# A minibinder against L-threonylcarbamoyladenylate synthase

A lysine on a target helix stands at the centre of this site, where two helices of the binder converge on it. Its long hydrocarbon stem offers a surface for nonpolar side chains, and its charged tip can pair with an acid. The target is L-threonylcarbamoyladenylate synthase from Candidatus Berkelbacteria, possibly a single domain of it, and the binder is a 78-residue miniprotein. All structures and binding effects described here are computed, and none is measured.

Target sequence: MLNKYIKWIKRGNILLIPFDTVWGLATDATNNIAVKKIFLIKKRPLSKPISVLMPNAKYSRGNFTYLIKYKEKPQLCPLCFSDINNFVVGERLIEKKYLIQKICVAYGRPLTATSANLSNATAIINYLDAQNFYQLIPECYKKNVMLVNSKINMSGKPSQIIDLTGDKPKKN

Starting binder: MDEEKIEDIPWKILRAIIDFEKTDKAKELEKMNRKEQKKMLKKYSEKKRRKAIKKYGKEFVDKNFDKIFDKVFKEVYR

Folding the sequences together gives this model.
Amino acid sequence: MLNKYIKWIKRGNILLIPFDTVWGLATDATNNIAVKKIFLIKKRPLSKPISVLMPNAKYSRGNFTYLIKYKEKPQLCPLCFSDINNFVVGERLIEKKYLIQKICVAYGRPLTATSANLSNATAIINYLDAQNFYQLIPECYKKNVMLVNSKINMSGKPSQIIDLTGDKPKKN
Amino acid sequence: MDEEKIEDIPWKILRAIIDFEKTDKAKELEKMNRKEQKKMLKKYSEKKRRKAIKKYGKEFVDKNFDKIFDKVFKEVYR
């Protein structure tokens, strides 16, 4: 039921949950403390921003991340900007059939879109590896992470980045 | 060995920043400029600095901790 996931995220907590191709870590991308916890859990370099899911995304095909330049600074954690000075954000587009996108729509605010792995580690594509990742989370943050029960095996396909900040779309 | 020390200290600082931001005093940051914010957060991270000294030695920490702190602060509050 979506309500338990929405309440969990509203409390500033994190979902360890299947995305479209890999397991990911999802929290409210406007919650600065929650986003910082994701960086700590992943040991992700602070210079490497996190992409986001948007609740109003108009997309029917998955596996792309778009670099989008905004005219006005969107309300997001600073660590979610690819280029904060030019208001560039990486937006992961995921089809509405996936649970995480349904949660994002129902929640009504952007969610983080980052793979559930330690830096430089292989993507997590099954529940057993998600359980193992969960066990590696520092004890002080385990209580803030919900491991969603799902036995779906996933492709592990990385997303392609499309840069929409210039005059013409570019693949990165 | 130095690579392990460098990788550990940023996460100690990030944890200290998270812990500070959970306190009621975090509202004071909104009234401060970046220099004042850095000074306050650096003061709050002194316990982590002392733990790093015990683990890595005073010479290494005195040489590197402030530089690493400044980098973490710049990224977090960019």

The central lysine is target K36. At the start, binder L14, I17 and I18 on helix 1 and V76 on helix 4 lie against it, and binder E21 forms a salt bridge with it. Helix 1 also covers target I33, K37, L40, K43 and R44. Binder V72 and E75 meet target L46, and the binder's C-terminal R78 reaches the target loop bearing P78, F81 and I84. Each round makes one or more replacements in the reference, meaning the best design so far.

## Helix 1 and the binder's C-terminal end

In round 1, with R15K introduced, the predicted affinity of the binder for the target rises. Both side chains rest against target L40 from helix 1, and the only gain is distant, between binder R78 and target L79. Lysine keeps the charge and the aliphatic stem with a smaller tip, but the contacts do not clearly explain the benefit. The variant becomes the reference.

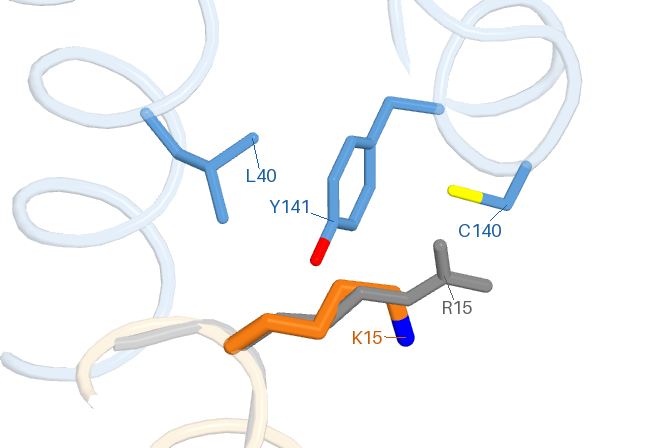
R15K near target L40, C140 and Y141, with the old side chain in gray, the new one in orange and target residues in blue, as in all close-ups. The close-ups each come from a single predicted structure, whose polar contacts are dashed; the text follows the consensus of the predictions, so the two can differ.

Carrying R78M, the binder of round 2 is predicted to interact with the target far more weakly than the reference does. The terminal arginine hydrogen-bonds to the backbone of target P78 and lies against P78, L79 and I84, whereas the methionine variant cannot be placed reliably. A flexible side chain with no hydrogen-bond donor may hold this loop poorly. R78 stays.

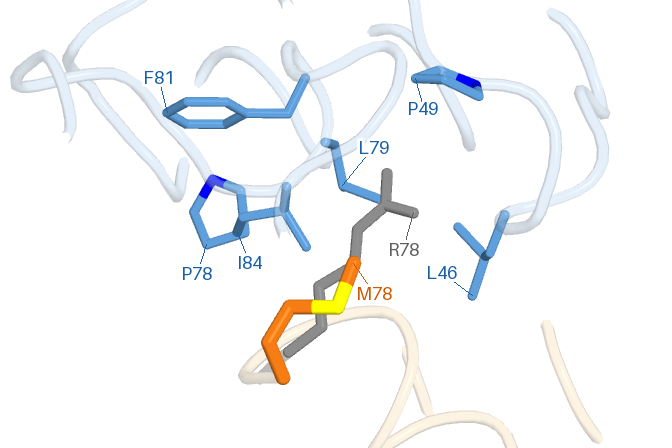
R78M beside target P78, L79, F81 and I84.

The V76F variant of round 3 shows much poorer predicted binding. The valine on helix 4 touches target K36, and with phenylalanine the model settles on no dependable arrangement. The ring probably needs more room than the crowded surroundings of K36 allow, so the valine is retained.

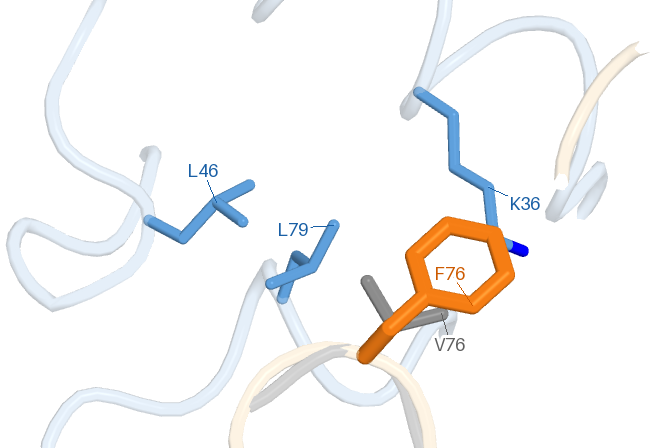
V76F, overlaid on the earlier design's pose, with target K36, L46 and L79.

With L14Y, I17L, K22R and R78V introduced together in round 4, the computed affinity falls sharply. In the reference, binder L14 nestles among target K36, F39 and L40, I17 touches K36, K22 lies by I33 and the like-charged K37, and R78 holds the loop. The variant has no trustworthy binding position. A bulky tyrosine at 14 and a short valine at 78 are both plausible causes, but the effects cannot be separated, and all four are dropped.

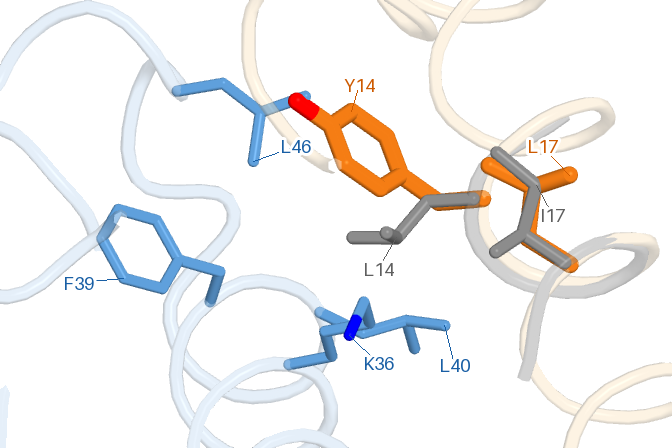
L14Y and I17L, overlaid on the earlier design's pose, with target K36, F39, L40 and L46.

## Along helix 1

Carrying E7Q, P10A, K22S and S45A, the binder of round 5 forms a stronger predicted interaction than the reference. On helix 1, Q7 now grazes target P45, while S22 only brushes I33 and no longer sets a positive charge beside target K37. Binder positions 10 and 45, the latter on helix 3, make no lasting contact before or after, although alanine generally suits a helix better than proline or serine. Binder I17 and E21 lose packing against target K36, and E75 loses target S47. Less repulsion and steadier helices could outweigh these losses, but no single replacement can be credited. All four are carried forward.

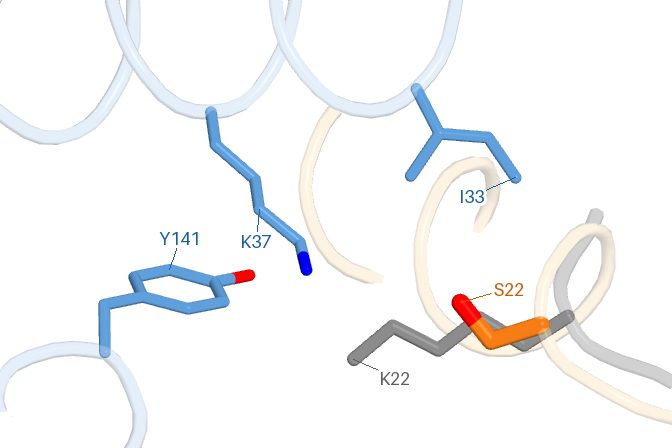
K22S near target I33, K37 and Y141.

The S22H variant of round 6 shows poorer predicted binding. Histidine forms a hydrogen bond with target K37, where serine had only a faint contact with I33. The contacts do not explain the decline, though a bond to an exposed lysine may add little when water serves equally well. The reference keeps S22.

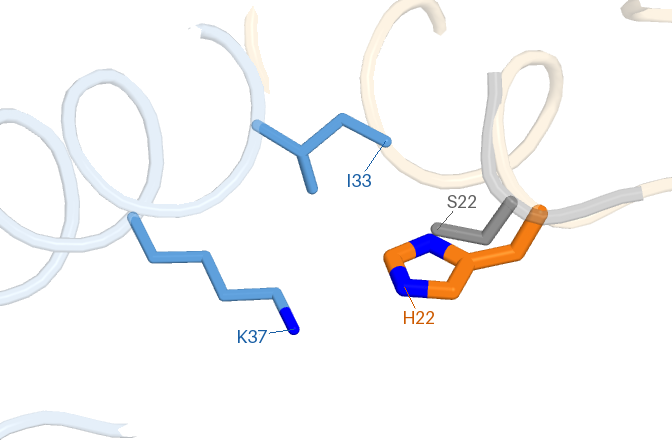
S22H facing target I33 and K37.

With W11M introduced in round 7, the modelled affinity rises. Tryptophan lies against target L40 and K43, and methionine keeps only K43. Elsewhere, however, binder Q7 gains a hydrogen bond to the backbone of target K43, L14 reaches target F39, and R78 bonds to the backbone of target F81. The slimmer side chain may let the binder seat more closely. M11 joins the reference.

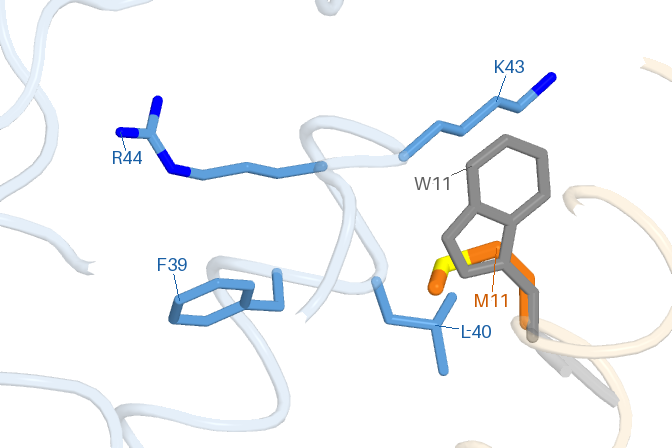
W11M among target F39, L40, K43 and R44.

Carrying K15E, the binder of round 8 forms a predicted interaction that roughly matches that of the reference. Glutamate rests against target L40 just as lysine does. Since reversing the charge matters so little, the contact probably depends on the stem of the side chain. K15 is retained.

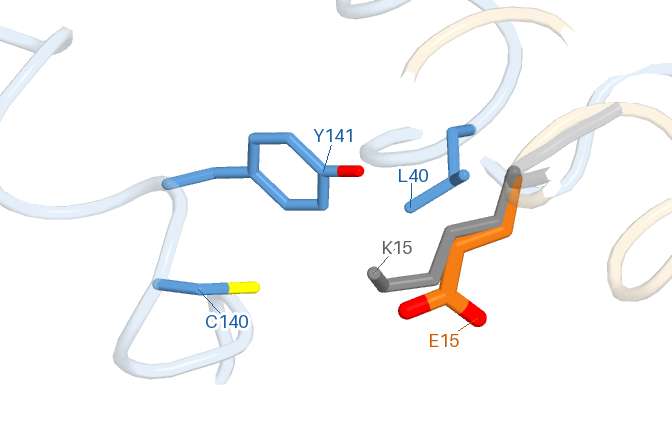
K15E near target L40, C140 and Y141.

The Q7M, L14Q, I17P and D19P variant of round 9 shows far poorer predicted binding, and its placement is uncertain. Methionine cannot make the side-chain hydrogen bond from binder Q7 to target K43, and glutamine brings a polar group between target K36, F39 and L40. The prolines replace I17, which touches K36, and D19, which skims target Y141, and they probably distort helix 1. Any of these could contribute, and none is kept.

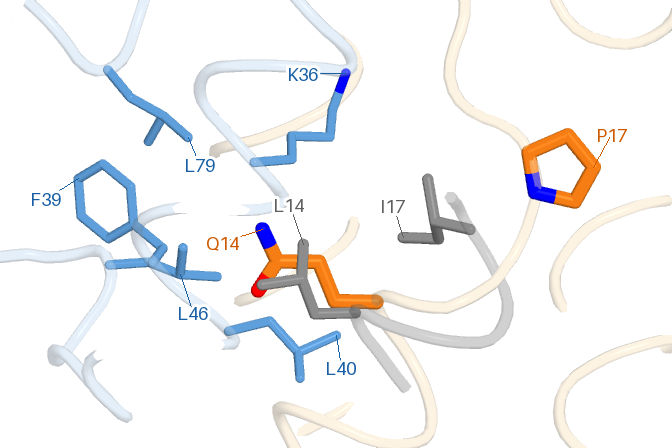
L14Q and I17P, overlaid on the earlier design's pose, with target K36, F39, L40 and L46.

## The target's P78 loop and K37

With R78Y introduced in round 10, the predicted affinity falls. Tyrosine preserves the packing against target P78 and I84, but trades the arginine's hydrogen bonds to the backbone of P78 and F81 for one to target N85. Binder Q7 also settles against target P45. The large ring may fit this loop less well than arginine, which remains in the reference.

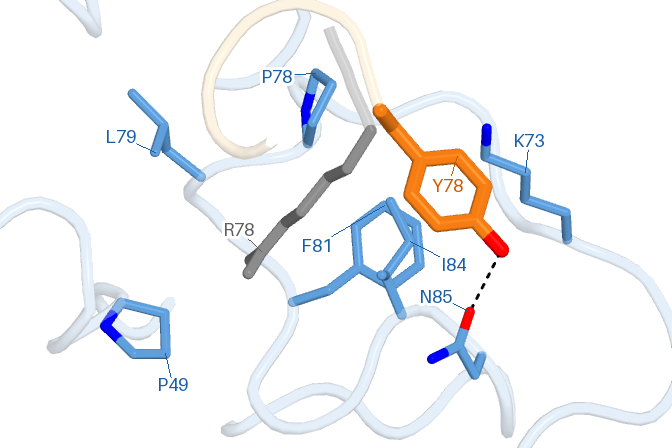
R78Y with target P78, F81, I84 and N85.

Carrying S22E, the binder of round 11 is predicted to interact more strongly than the reference. Where serine scarcely reaches target I33, glutamate lays its stem against that residue and forms a salt bridge with target K37. Binder Q7 also gains packing against target P45. The length and charge of glutamate appear to suit a nonpolar residue next to a basic one, and E22 is adopted.

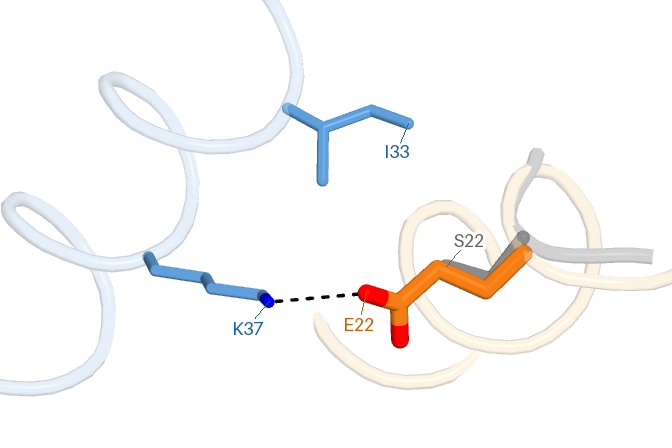
S22E facing target I33 and K37.

The R78H variant of round 12 shows essentially unchanged predicted binding. Histidine stays against target P78 and I84 without the arginine's backbone hydrogen bonds. Those bonds are therefore dispensable in this case, and their loss alone is unlikely to explain the results with methionine and tyrosine. A flat, nitrogen-bearing group of modest size may be what the loop accepts. The reference keeps R78.

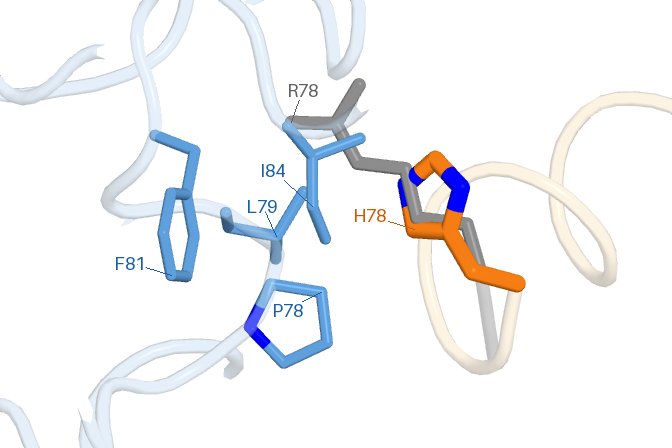
R78H beside target P78, L79, F81 and I84.

With E22V introduced in round 13, the computed affinity falls. Valine still touches target I33 but cannot form the salt bridge with K37. This suggests that nonpolar contact supplies only part of the glutamate's value, and E22 stays.

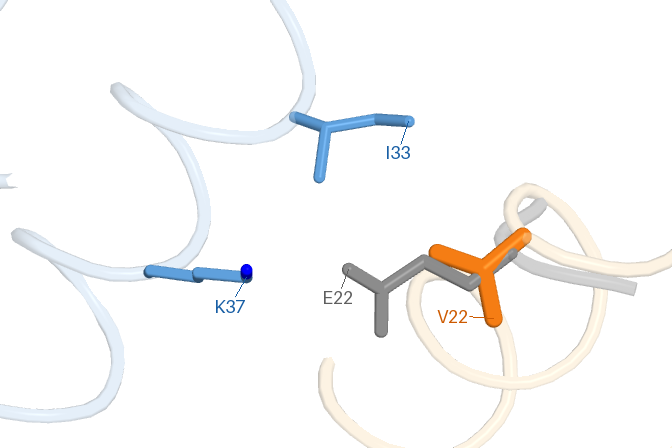
E22V facing target I33 and K37.

## The binder face opposite the K36 helix

Carrying I17W, the binder of round 14 forms a weaker predicted interaction than the reference. Isoleucine lies against target K36, whereas tryptophan finds no stable contact. Binder M11 gains target L46 and binder Y77 hydrogen-bonds to K36, but packing is lost between binder Q7 and target P45, L14 and target F39, and R78 and target P78. The bulky ring seems to shift the whole interface, and it is not kept.

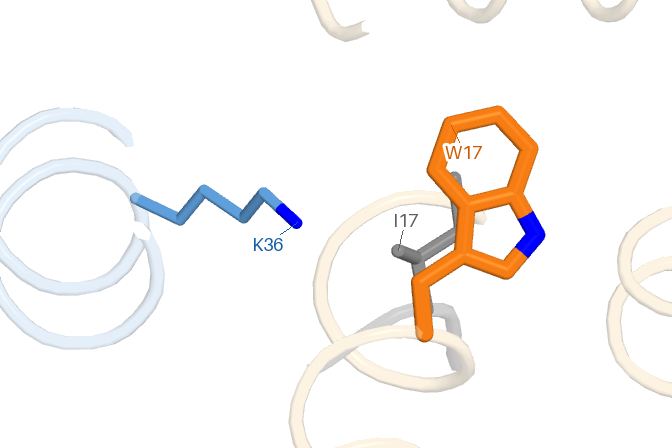
I17W next to target K36.

The I18D variant of round 15 shows much poorer predicted binding. Isoleucine spans target K36, K37 and L40. Aspartate keeps L40, forms a salt bridge with K37 and hydrogen-bonds to target Y141, which binder K15 now also touches. However, the contact with K36 disappears, as do those of binder L14 with target F39 and E22 with target I33, and the bond from R78 to the target P78 backbone. The new polar bonds probably cannot repay the lost packing and the cost of partly burying a charge. I18 is retained.

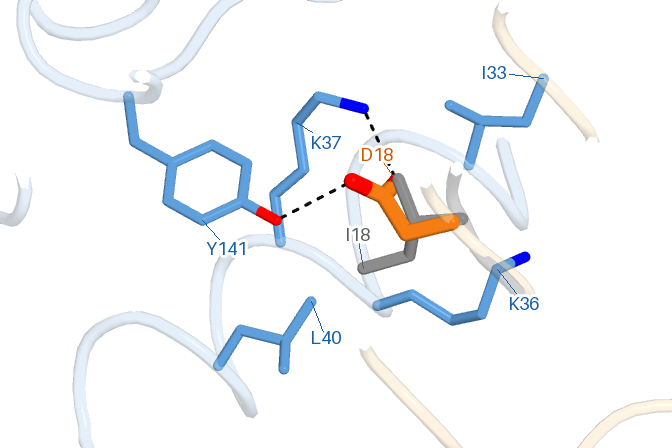
I18D among target I33, K36, K37, L40 and Y141.

With L14P introduced in round 16, the predicted affinity drops steeply. Leucine fills the space between target K36, F39 and L40, and the proline variant yields no credible complex. Proline both shortens the side chain and removes a backbone hydrogen bond within helix 1, so either effect may be responsible. L14 stays.

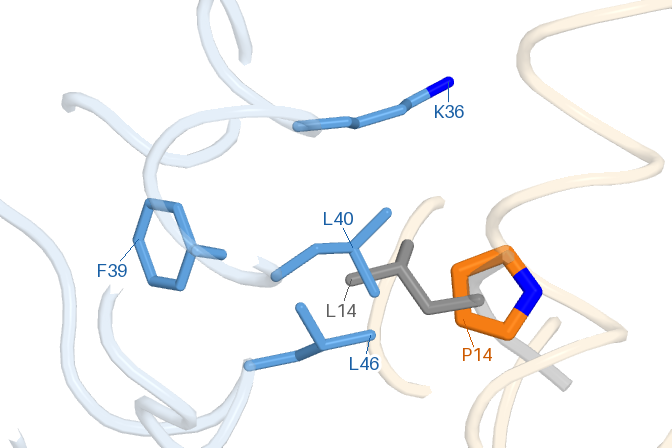
L14P with target K36, F39, L40 and L46.

Carrying E22N, the binder of round 17 is predicted to interact far more weakly than the reference. The shorter, neutral asparagine loses the salt bridge with target K37 and only grazes I33. Giving up both contributions may explain why it fares worse than valine, although the contacts do not fully account for the size of the loss. E22 is retained.

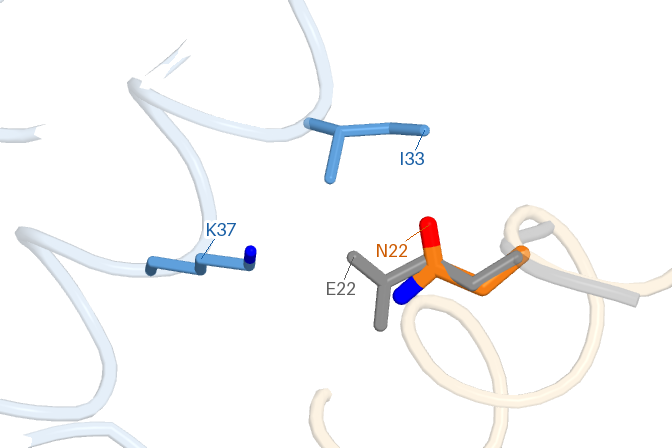
E22N facing target I33 and K37.

## What the target wants from a binder

The best design overall is the reference established in round 11, which carries E7Q, P10A, W11M, R15K, K22E and S45A relative to the start. Its modelled interface is confident, and its predicted binding is far better than that of the starting binder.

Final binder: MDEEKIQDIAMKILKAIIDFEETDKAKELEKMNRKEQKKMLKKYAEKKRRKAIKKYGKEFVDKNFDKIFDKVFKEVYR

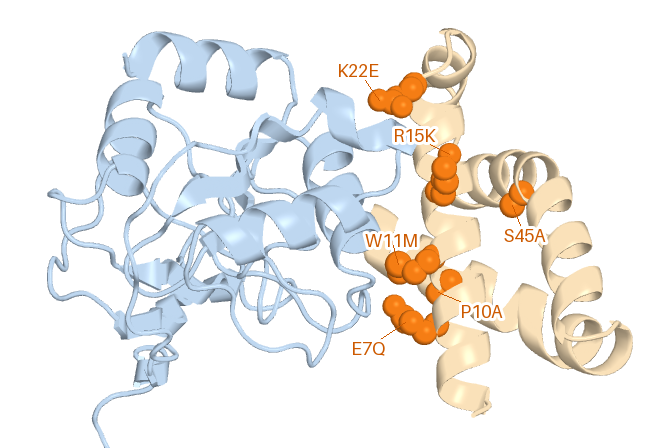
The whole final complex, with the target in pale blue, the binder in pale orange and the side chains that differ from the start as orange spheres.

The predictions favor an aliphatic core, formed by binder L14, I17, I18 and V76, around target K36 and the adjoining F39 and L40. They also favor acids beside that core, with binder E22 pairing with target K37 and touching I33. Binder E21, paired with K36, and V72 and E75, against target L46, persist throughout but are never varied.

Toward the start of helix 1, methionine is preferred to tryptophan at binder position 11, and Q7 reaches the target K43 backbone, although its benefit is not isolated. Position 15 accepts lysine or glutamate against target L40. At binder position 78, arginine or histidine suits the target's P78 loop, while tyrosine and especially methionine do not.

The predictions disfavor large rings at binder positions 17 and 76, aspartate at 18, proline at 14 and neutral side chains in place of E22. On this target, an added hydrogen bond or salt bridge is not expected to help if it costs the close packing around K36.